Designing a minibinder for an IPExxxVDY family protein, edit by edit

Target, an IPExxxVDY family protein from Ornithobacterium rhinotracheale (possibly one domain of it): MPISFLDLDEDEEEEFLLYGVVSPNMMDYKFIYHVNLLLSTSFVFQPDLDVYFRGQLAHFGNYYYFDFDSKNDCYFINNISRTTESLMPENSLFQSMEERFYLLERYKRYNFLLKLSGNITKEPSFALSLQKLNFIYETQLLNLTKTEKNLLLI
Starting binder, a 68-residue minibinder: SEEEIEYYLKLVRRLRRQIRELRYIGLYPSEDFEIREERIRTYARLQAEKRRHQRPLYQLIMEAEEAQ

Backbone model:
Amino acid sequence: MPISFLDLDEDEEEEFLLYGVVSPNMMDYKFIYHVNLLLSTSFVFQPDLDVYFRGQLAHFGNYYYFDFDSKNDCYFINNISRTTESLMPENSLFQSMEERFYLLERYKRYNFLLKLSGNITKEPSFALSLQKLNFIYETQLLNLTKTEKNLLLI
Amino acid sequence: SEEEIEYYLKLVRRLRRQIRELRYIGLYPSEDFEIREERIRTYARLQAEKRRHQRPLYQLIMEAEEAQ
Repeated sequence: MPISFLDLDEDEEEEFLLYGVVSPNMMDYKFIYHVNLLLSTSFVFQPDLDVYFRGQLAHFGNYYYFDFDSKNDCYFINNISRTTESLMPENSLFQSMEERFYLLERYKRYNFLLKLSGNITKEPSFALSLQKLNFIYETQLLNLTKTEKNLLLI
Repeated sequence: SEEEIEYYLKLVRRLRRQIRELRYIGLYPSEDFEIREERIRTYARLQAEKRRHQRPLYQLIMEAEEAQ
């Protein structure tokens, strides 16, 4: 039996840093492949984040890696939902248009998000290493609302 | 409602903490096959349980955001 519901944990909010990442025209699987290769990481697929937007289910891909050196849990998250068939009724006027949703709508310019939590040591060495890669144009520490933080409890 | 959101937030936070504890141990190679397999199964079960509660949590958050 799992003991998760008998946990005596306090109501603690997770502390994490979130970076917006700009890597235009890069498919997420290619982006992750290059990051893993060049930074010697092992980001692995995770089940999508499933979020409803205006009655439509959006799926956001994400990847997870535990960095043993820093003791940080690292996630790369697509800020842009997968391009899939619309869940709208077939009689919609926009049936032929692809719909894109953003997990963080205030931050649409960033196509990827990097979440770092745990023993966050030495301000922001992993983010700096990312910025040196020639296909990454920008990394920026983002300020989040409470609602946005709650969406990122992955 | 905010009460429902808080309920799911607490539940998800507790599950994440338990997963984090297993993540540290369960991601290292283990010399004992049975112990490693049990940790892998527990990790997978906790992840699935967390996802089951995350879906209603995210729906509640988005409904509250849209109401504002």

The target site combines several surfaces. One loop carries a run of acids, Glu10 to Glu14. Strands supply Leu49 to Phe53, Tyr64, Phe66, Lys71, Asp73, Tyr75 and Ser117, while Arg54, Gly55 and Phe68 lie in loops. A helix offers Lys146, Thr147, Asn150 and Leu151, and the chain continues into Leu153 and Ile154. The binder is two helices, here called helix 1 and helix 2, joined by a short loop. The structures and binding results below are all computed; none has been measured in a laboratory. Each mutant is compared with the parent sequence, meaning the best design so far.

1. Problem: If we swap in the Q47L + E49Y variant, both edits in helix 2, does the binder hold onto the target any differently?
Solution: Yes, it is predicted to lose hold, so the parent sequence stays. Neither the parent nor the mutant settles into a pose the model can trust, so no contact can be compared. The edits replace a polar and an acidic side chain with a greasy and an aromatic one, but the reason for the decline stays open.

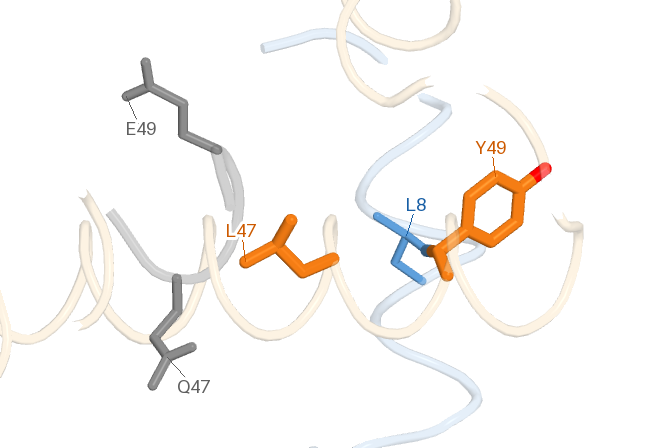
Close-up of Q47L and E49Y, with the old side chains gray, the new ones orange and the target's Leu8 blue. Dashes in these pictures mark polar contacts in a single prediction; only those that persist from model to model count as bonds in the text.

2. Problem: Does L9E + R13V + R17N + E65T, with three edits in helix 1 and one near the end of helix 2, sacrifice binding strength?
Solution: Yes, predicted strength is sacrificed, and none of the edits is kept. There is again no reliable pose on either side. Glu9 adds a negative charge, while Val13 and Asn17 each remove a positive one. That may suit an acidic target poorly, though Thr65 changes too and the four effects cannot be separated.

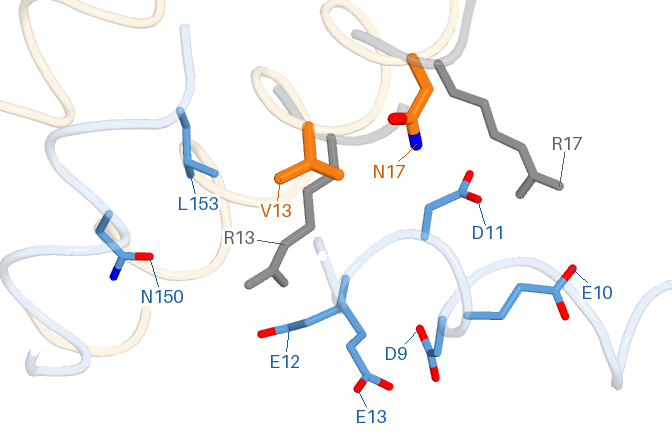
Close-up of R13V and R17N, with the target's Asp9, Glu10, Asp11, Glu12, Glu13, Asn150 and Leu153.

3. Problem: Is the K10R + L11V + L15N + Y24L variant, edited only in helix 1, a poorer binder of the target than the parent sequence?
Solution: No, it is predicted to be an equivalent binder, and the parent sequence remains. The mutant does gain a readable pose, in which Leu24 rests against the target's Phe66 and Lys71. Arg10, Val11 and Asn15 make no lasting contact. One greasy contact is probably too little to anchor the binder.

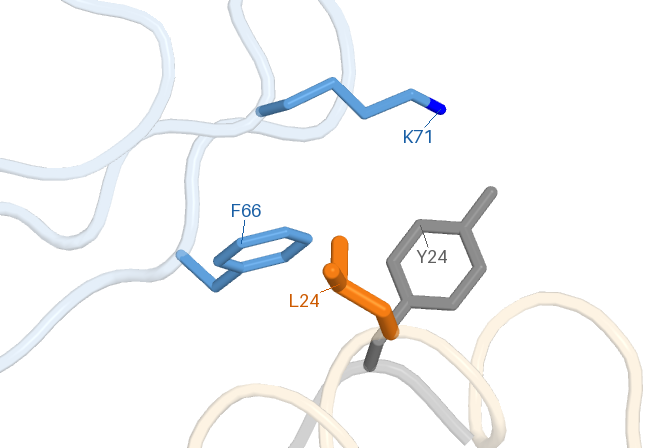
Close-up of Y24L, with the target's Phe66 and Lys71.

4. Problem: Is the Q18T + R20T variant, with both edits in the middle of helix 1, going to bind the target worse?
Solution: No, about equally, by prediction, and the parent sequence is unchanged. Threonine is smaller than either side chain it replaces, and at position 20 it also removes a positive charge. With no dependable pose before or after, the contacts cannot say why this costs nothing.

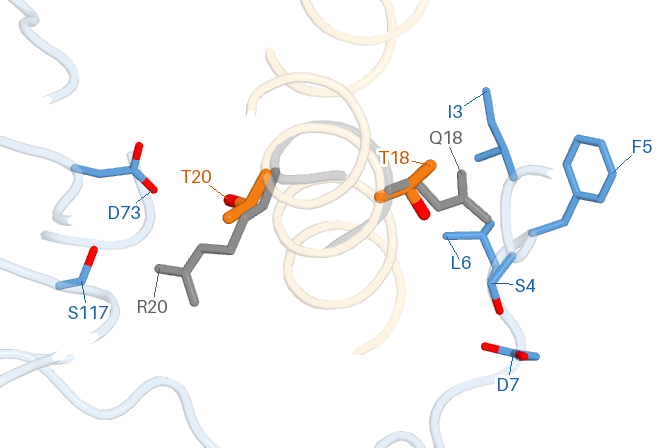
Close-up of Q18T and R20T, with the target's Ile3, Ser4, Phe5, Leu6, Asp7, Asp73 and Ser117.

5. Problem: Suppose R16N, in helix 1, and Q54R, in helix 2, were present. Would this binder become a poorer binder of the target?
Solution: No, a far better one, according to the prediction, and both edits are carried forward. A usable pose now appears. Asn16 lightly touches the target's Glu14, Leu153 and Ile154, and Arg54 lightly touches Asp48, Leu49, Leu153 and Ile154. Arg54 brings a positive charge near Asp48, which may help, but such light contacts do not account for so large a gain. The pair shares the credit.

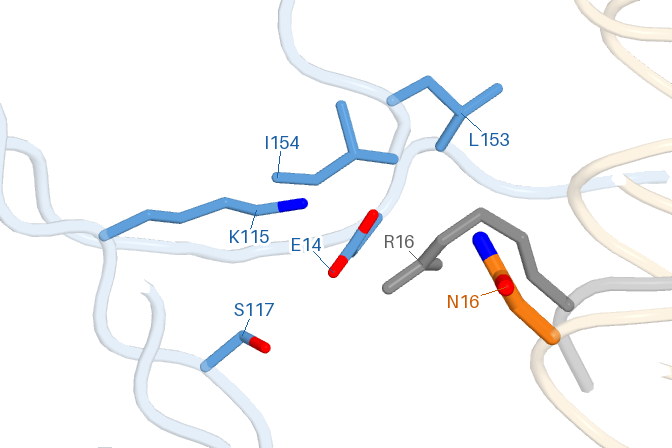
Close-up of R16N, with the target's Glu14, Lys115, Ser117, Leu153 and Ile154.

6. Problem: If we swap in the R13Q + R23Q variant, both edits in helix 1, does the binder hold on any differently?
Solution: Yes, it is predicted to lose hold, and the parent sequence stays. Gln13 still lies against the target's Leu153, as Arg13 did. Gln23 keeps the contact with Phe66 but loses the salt bridge Arg23 made with Asp73. The unedited Gln59 also leaves Tyr52. The lost charge pairing is a likely reason, since glutamine is neutral.

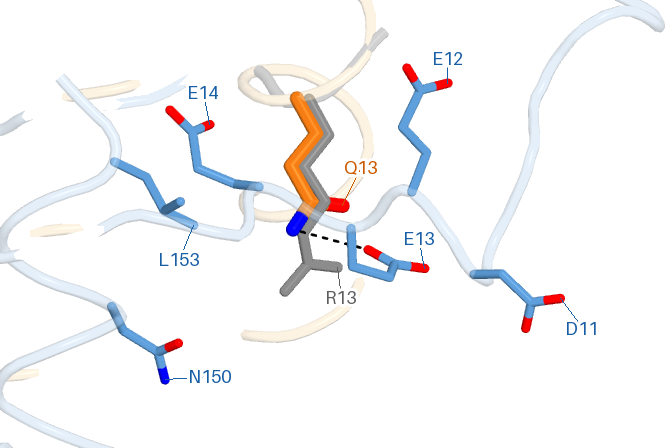
Close-up of R13Q, with the target's Asp11, Glu12, Glu13, Glu14, Asn150 and Leu153.

7. Problem: Does L27N + M62D, one edit in the connecting loop and one in helix 2, sacrifice binding strength?
Solution: No, predicted strength improves, and both edits join the parent sequence. Leu27 packed on the target's Phe68; Asn27 only grazes Phe66 and Phe68. Met62 sat on Val51, Phe53 and Leu151, whereas Asp62 lies against Tyr52, Phe53 and Arg54 and hydrogen-bonds to the backbone of Arg54 and Gly55. An acid beside Arg54 is a plausible source of the gain. Elsewhere, the binder's Arg54 gains contacts with Leu49 and Leu153, while Arg13 and Ile61 lose some, so the credit is not settled.

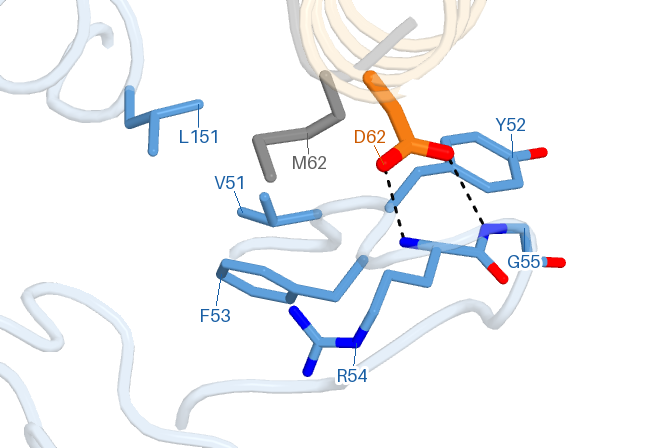
Close-up of M62D, with the target's Val51, Tyr52, Phe53, Arg54, Gly55 and Leu151.

8. Problem: Is the K10W + R20H + R55L + D62W variant, with two edits in each helix, a poorer binder than the parent sequence?
Solution: Yes, a far poorer binder in the prediction, and all four edits are dropped. The trusted pose disappears. In the parent sequence, Lys10 packs on the target's Asp11, Arg20 brushes Glu14, Asp73 and Ser117, Arg55 forms a salt bridge with Asp50, and Asp62 hydrogen-bonds to the Arg54 and Gly55 backbone. Losing several charged side chains together probably hurts, but no single edit can be blamed.

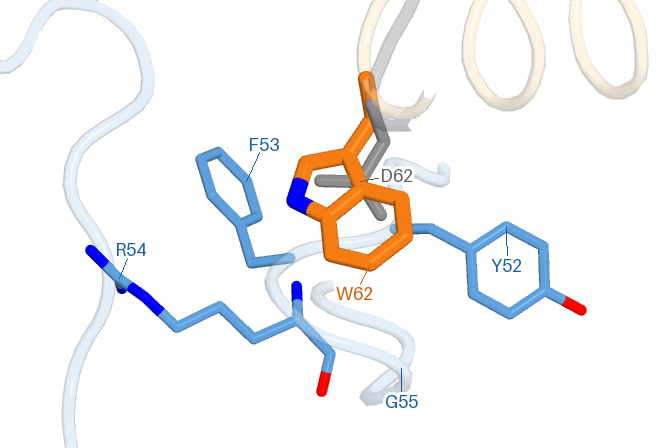
Close-up of D62W, with the target's Tyr52, Phe53, Arg54 and Gly55.

9. Problem: Is the R13K + Q59M variant, edited once in each helix, going to bind the target worse?
Solution: No, about equally, by prediction, so the parent sequence stays. Arg13 pairs with the target's Glu13 and hydrogen-bonds to Asn150; Lys13 gives up both and packs on Leu153. Met59 rests on Tyr52 just as Gln59 did. Asn16 gains a hydrogen bond to the backbone of Ile154, which may offset some of the loss.

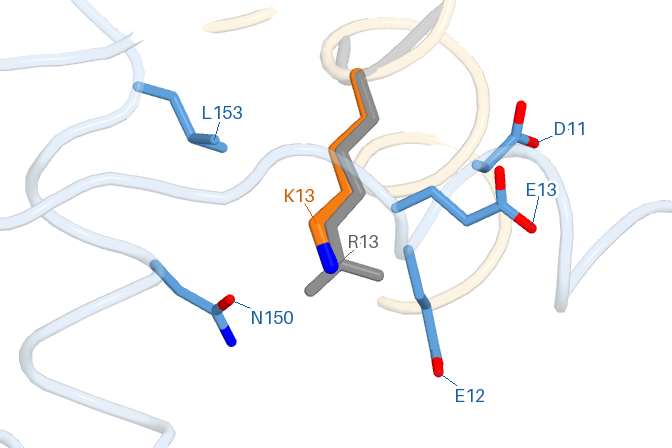
Close-up of R13K, with the target's Asp11, Glu12, Glu13, Asn150 and Leu153.

10. Problem: Suppose L9A + E21A + I25S, all in helix 1, and Q59R, in helix 2, were present. Would this binder become a poorer binder of the target?
Solution: No, a better one, according to the prediction, and all four edits are carried forward. Ala9 touches the target's Asn150 and Leu153 more lightly than Leu9 held Asn150. Arg59 keeps the packing on Tyr52 and adds a hydrogen bond to it. Positions 21 and 25 have no lasting contact before or after. Arg13 now pairs with Asp11, though Arg54 loses its contacts with Leu49 and Leu153. The polar gain at Arg59 may contribute, but the edits are not separated.

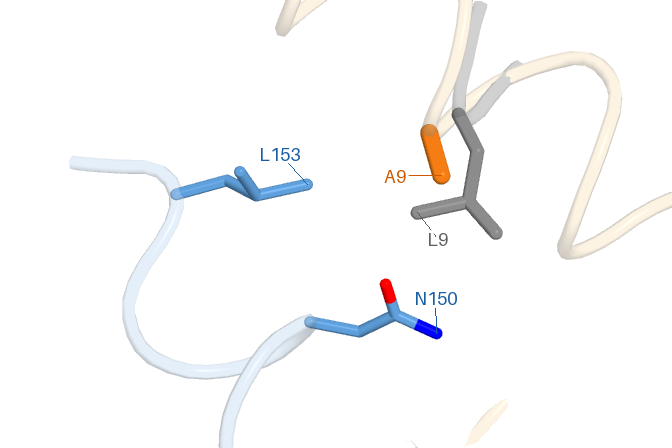
Close-up of L9A, with the target's Asn150 and Leu153.

11. Problem: If we swap in the K10R + E66M variant, one edit early in helix 1 and one late in helix 2, does the binder hold on any differently?
Solution: Not really; the predicted hold is the same as before, and neither edit is kept. Arg10 packs on the target's Asp11 as Lys10 did and adds a salt bridge. Met66 still lies against Arg54, as Glu66 did. Lysine already places a positive charge by Asp11, which may be why arginine adds little.

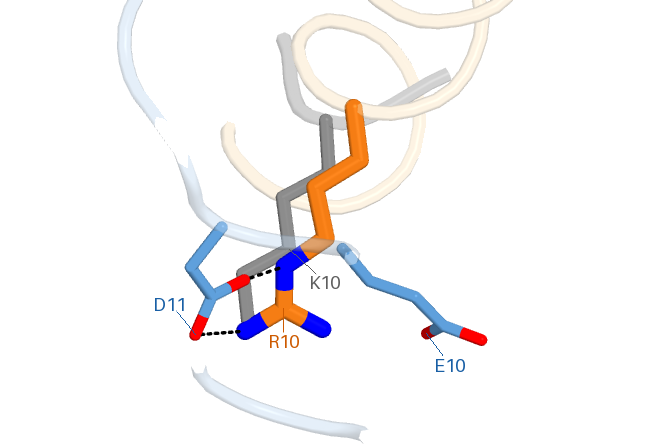
Close-up of K10R, with the target's Glu10 and Asp11.

12. Problem: Does R20D + E66M, in helix 1 and helix 2, sacrifice binding strength?
Solution: No, predicted strength is preserved, and the parent sequence stays. Arg20 forms a salt bridge with the target's Asp73, while Asp20 sets a like charge near it. Arg17 also loses its hydrogen bond to the Glu12 backbone, and Arg23 its packing on Phe66. Met66 keeps its contact with Arg54. These losses would suggest a weaker binder, so the contacts do not explain the result.

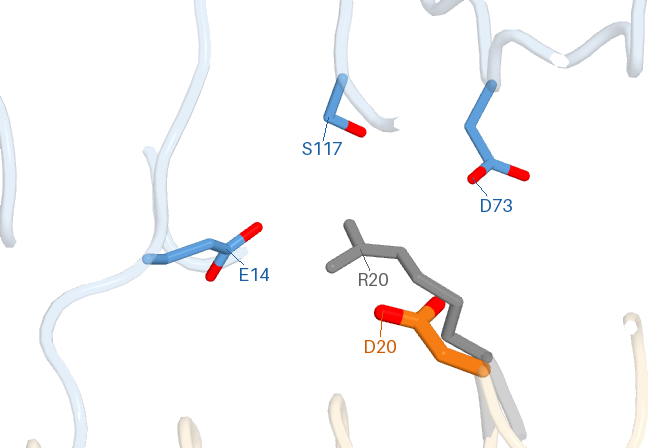
Close-up of R20D, with the target's Glu14, Asp73 and Ser117.

13. Problem: Is the A9D + R14L + R55L + R59P variant, with two edits in each helix, a poorer binder than the parent sequence?
Solution: Yes, a far poorer binder in the prediction, and nothing is carried forward. The reliable pose is lost. Before the edits, Ala9 and Arg55 make only light contacts, Arg14 makes none that last, and Arg59 packs on and hydrogen-bonds to the target's Tyr52. The mutant removes three positive charges and adds a negative one, a likely handicap at an acidic site, though the edits cannot be told apart.

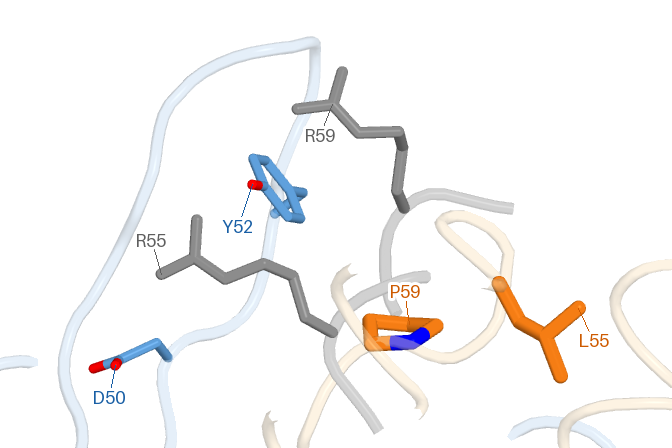
Close-up of R55L and R59P, the variant laid onto the earlier design's pose, with the target's Asp50 and Tyr52.

14. Problem: Is the A9G + K10F + K50I + R59S variant, again with two edits in each helix, going to bind the target worse?
Solution: Yes, far worse, by prediction, and the parent sequence stays. No trustworthy pose survives. The parent's Lys10 packs on the target's Asp11, Lys50 packs on Ile154 and hydrogen-bonds to its backbone, and Arg59 engages Tyr52. Three positively charged side chains go at once, which probably matters, but their shares are unknown.

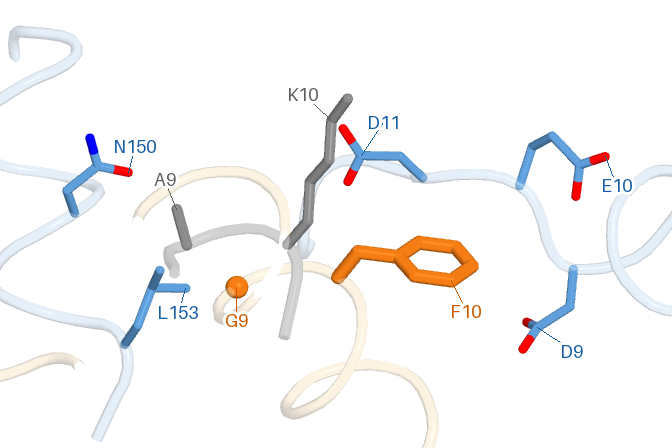
Close-up of A9G and K10F, the variant laid onto the earlier design's pose, with the target's Asp9, Glu10, Asp11, Asn150 and Leu153.

15. Problem: Suppose E4A, at the start of helix 1, and E66M, late in helix 2, were present. Would this binder become a poorer binder of the target?
Solution: No, about as good as before, according to the prediction, and neither edit is adopted. Position 4 has no lasting contact with either side chain, and position 66 packs on the target's Arg54 with both. With the contacts unchanged, an even result is unsurprising.

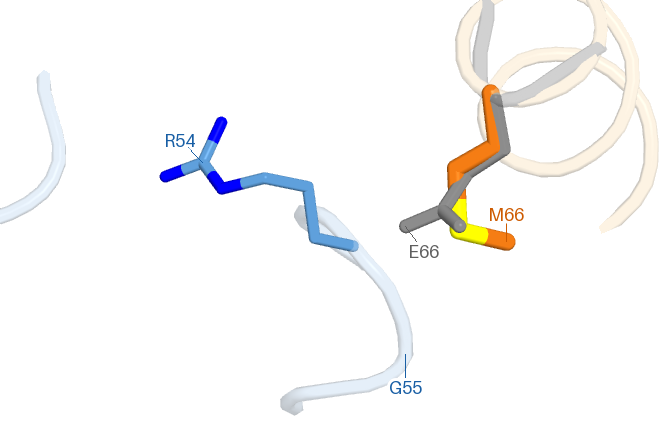
Close-up of E66M, with the target's Arg54 and Gly55.

16. Problem: If we swap in the A9I + R17H + R23H + Y28F variant, three edits in helix 1 and one in the loop, does the binder hold on any differently?
Solution: Yes, it is predicted to lose hold, and the parent sequence stays. Ile9 packs more fully on the target's Asn150 and Leu153. His17, however, loses the hydrogen bond to the Glu12 backbone, and His23 keeps Tyr64 and Phe66 but not the salt bridge with Asp73. Phe28 loses a light touch on Phe68. Lys10 and Arg13 also let go of Asp11. The lost charge pairings probably outweigh the added greasy contact.

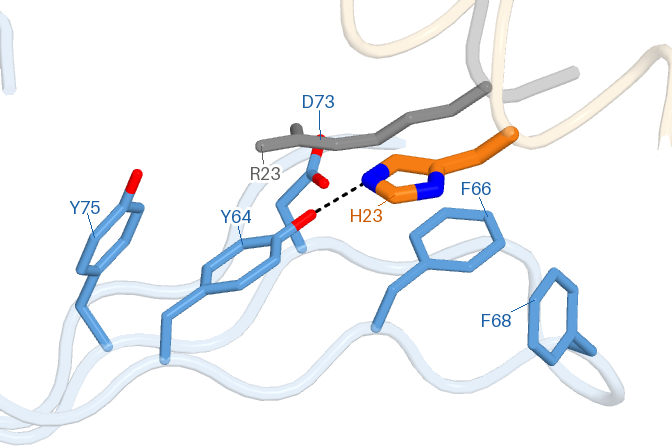
Close-up of R23H, with the target's Tyr64, Phe66, Phe68, Asp73 and Tyr75.

17. Problem: Does R13F + R17E, both in helix 1, sacrifice binding strength?
Solution: Yes, much of the predicted strength is sacrificed, and neither edit is kept. The dependable pose vanishes. Arg13 pairs with the target's Asp11 and packs on Glu13, Glu14 and Leu153, and Arg17 hydrogen-bonds to the Glu12 backbone. Phenylalanine is neutral and glutamate is negative, so the mutant probably suits this acidic loop badly. The two effects are not separated.

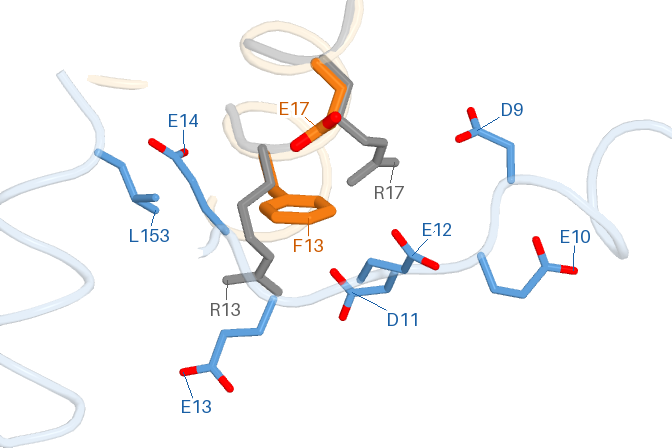
Close-up of R13F and R17E, the variant laid onto the earlier design's pose, with the target's Asp9, Glu10, Asp11, Glu12, Glu13, Glu14 and Leu153.

The best design overall is the mutant from paragraph 10, predicted to bind far better than the starting binder.
Final binder: SEEEIEYYAKLVRRLNRQIRALRYSGNYPSEDFEIREERIRTYARLQAEKRRHRRPLYRLIDEAEEAQ

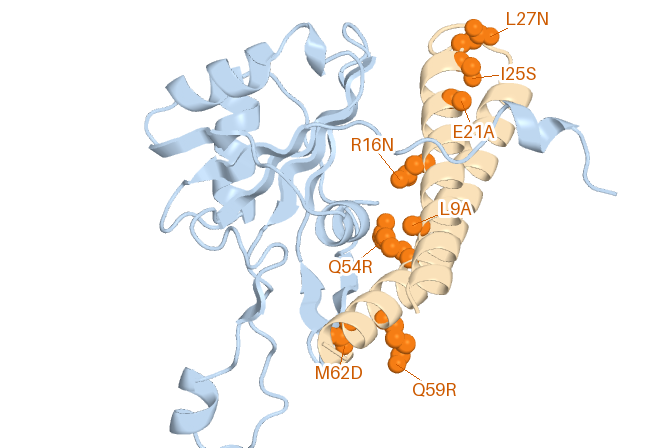
The whole final complex, with the target pale blue, the binder pale orange and the side chains that differ from the start shown as orange spheres.

What does this target want from a binder? The predictions favor a positively charged face on helix 1. Lys10, Arg13 and Arg17 meet the acidic loop, and Arg20 and Arg23 reach Asp73. At position 10, arginine does as well as lysine, while the aromatic replacements appear only in mutants that fail badly. At position 13, lysine is tolerated, but valine, glutamine and phenylalanine all occur in weaker mutants. Replacements at 17 and 23 also coincide with losses, always alongside other edits. Position 20 is more forgiving, since even aspartate there comes at no predicted cost.

On helix 2, the predictions favor Asp62 by Arg54 and Gly55, a long side chain such as arginine at 59 against Tyr52, and Lys50 at Ile154. Tyr58, never varied, packs on Asp50, Val51 and Leu151. Tyr24 contacts Phe66 and Lys71, but its one replacement was tried before a reliable pose existed, so its worth is unsettled. Position 9 is best kept as a small alanine, with the caution that every change there came with others. Position 66 accepts glutamate or methionine.

The main thing to avoid is stripping several charged contacts at once, or adding acids that face Glu10 to Glu14. Extra greasy contact does not reliably make up for lost charge pairing.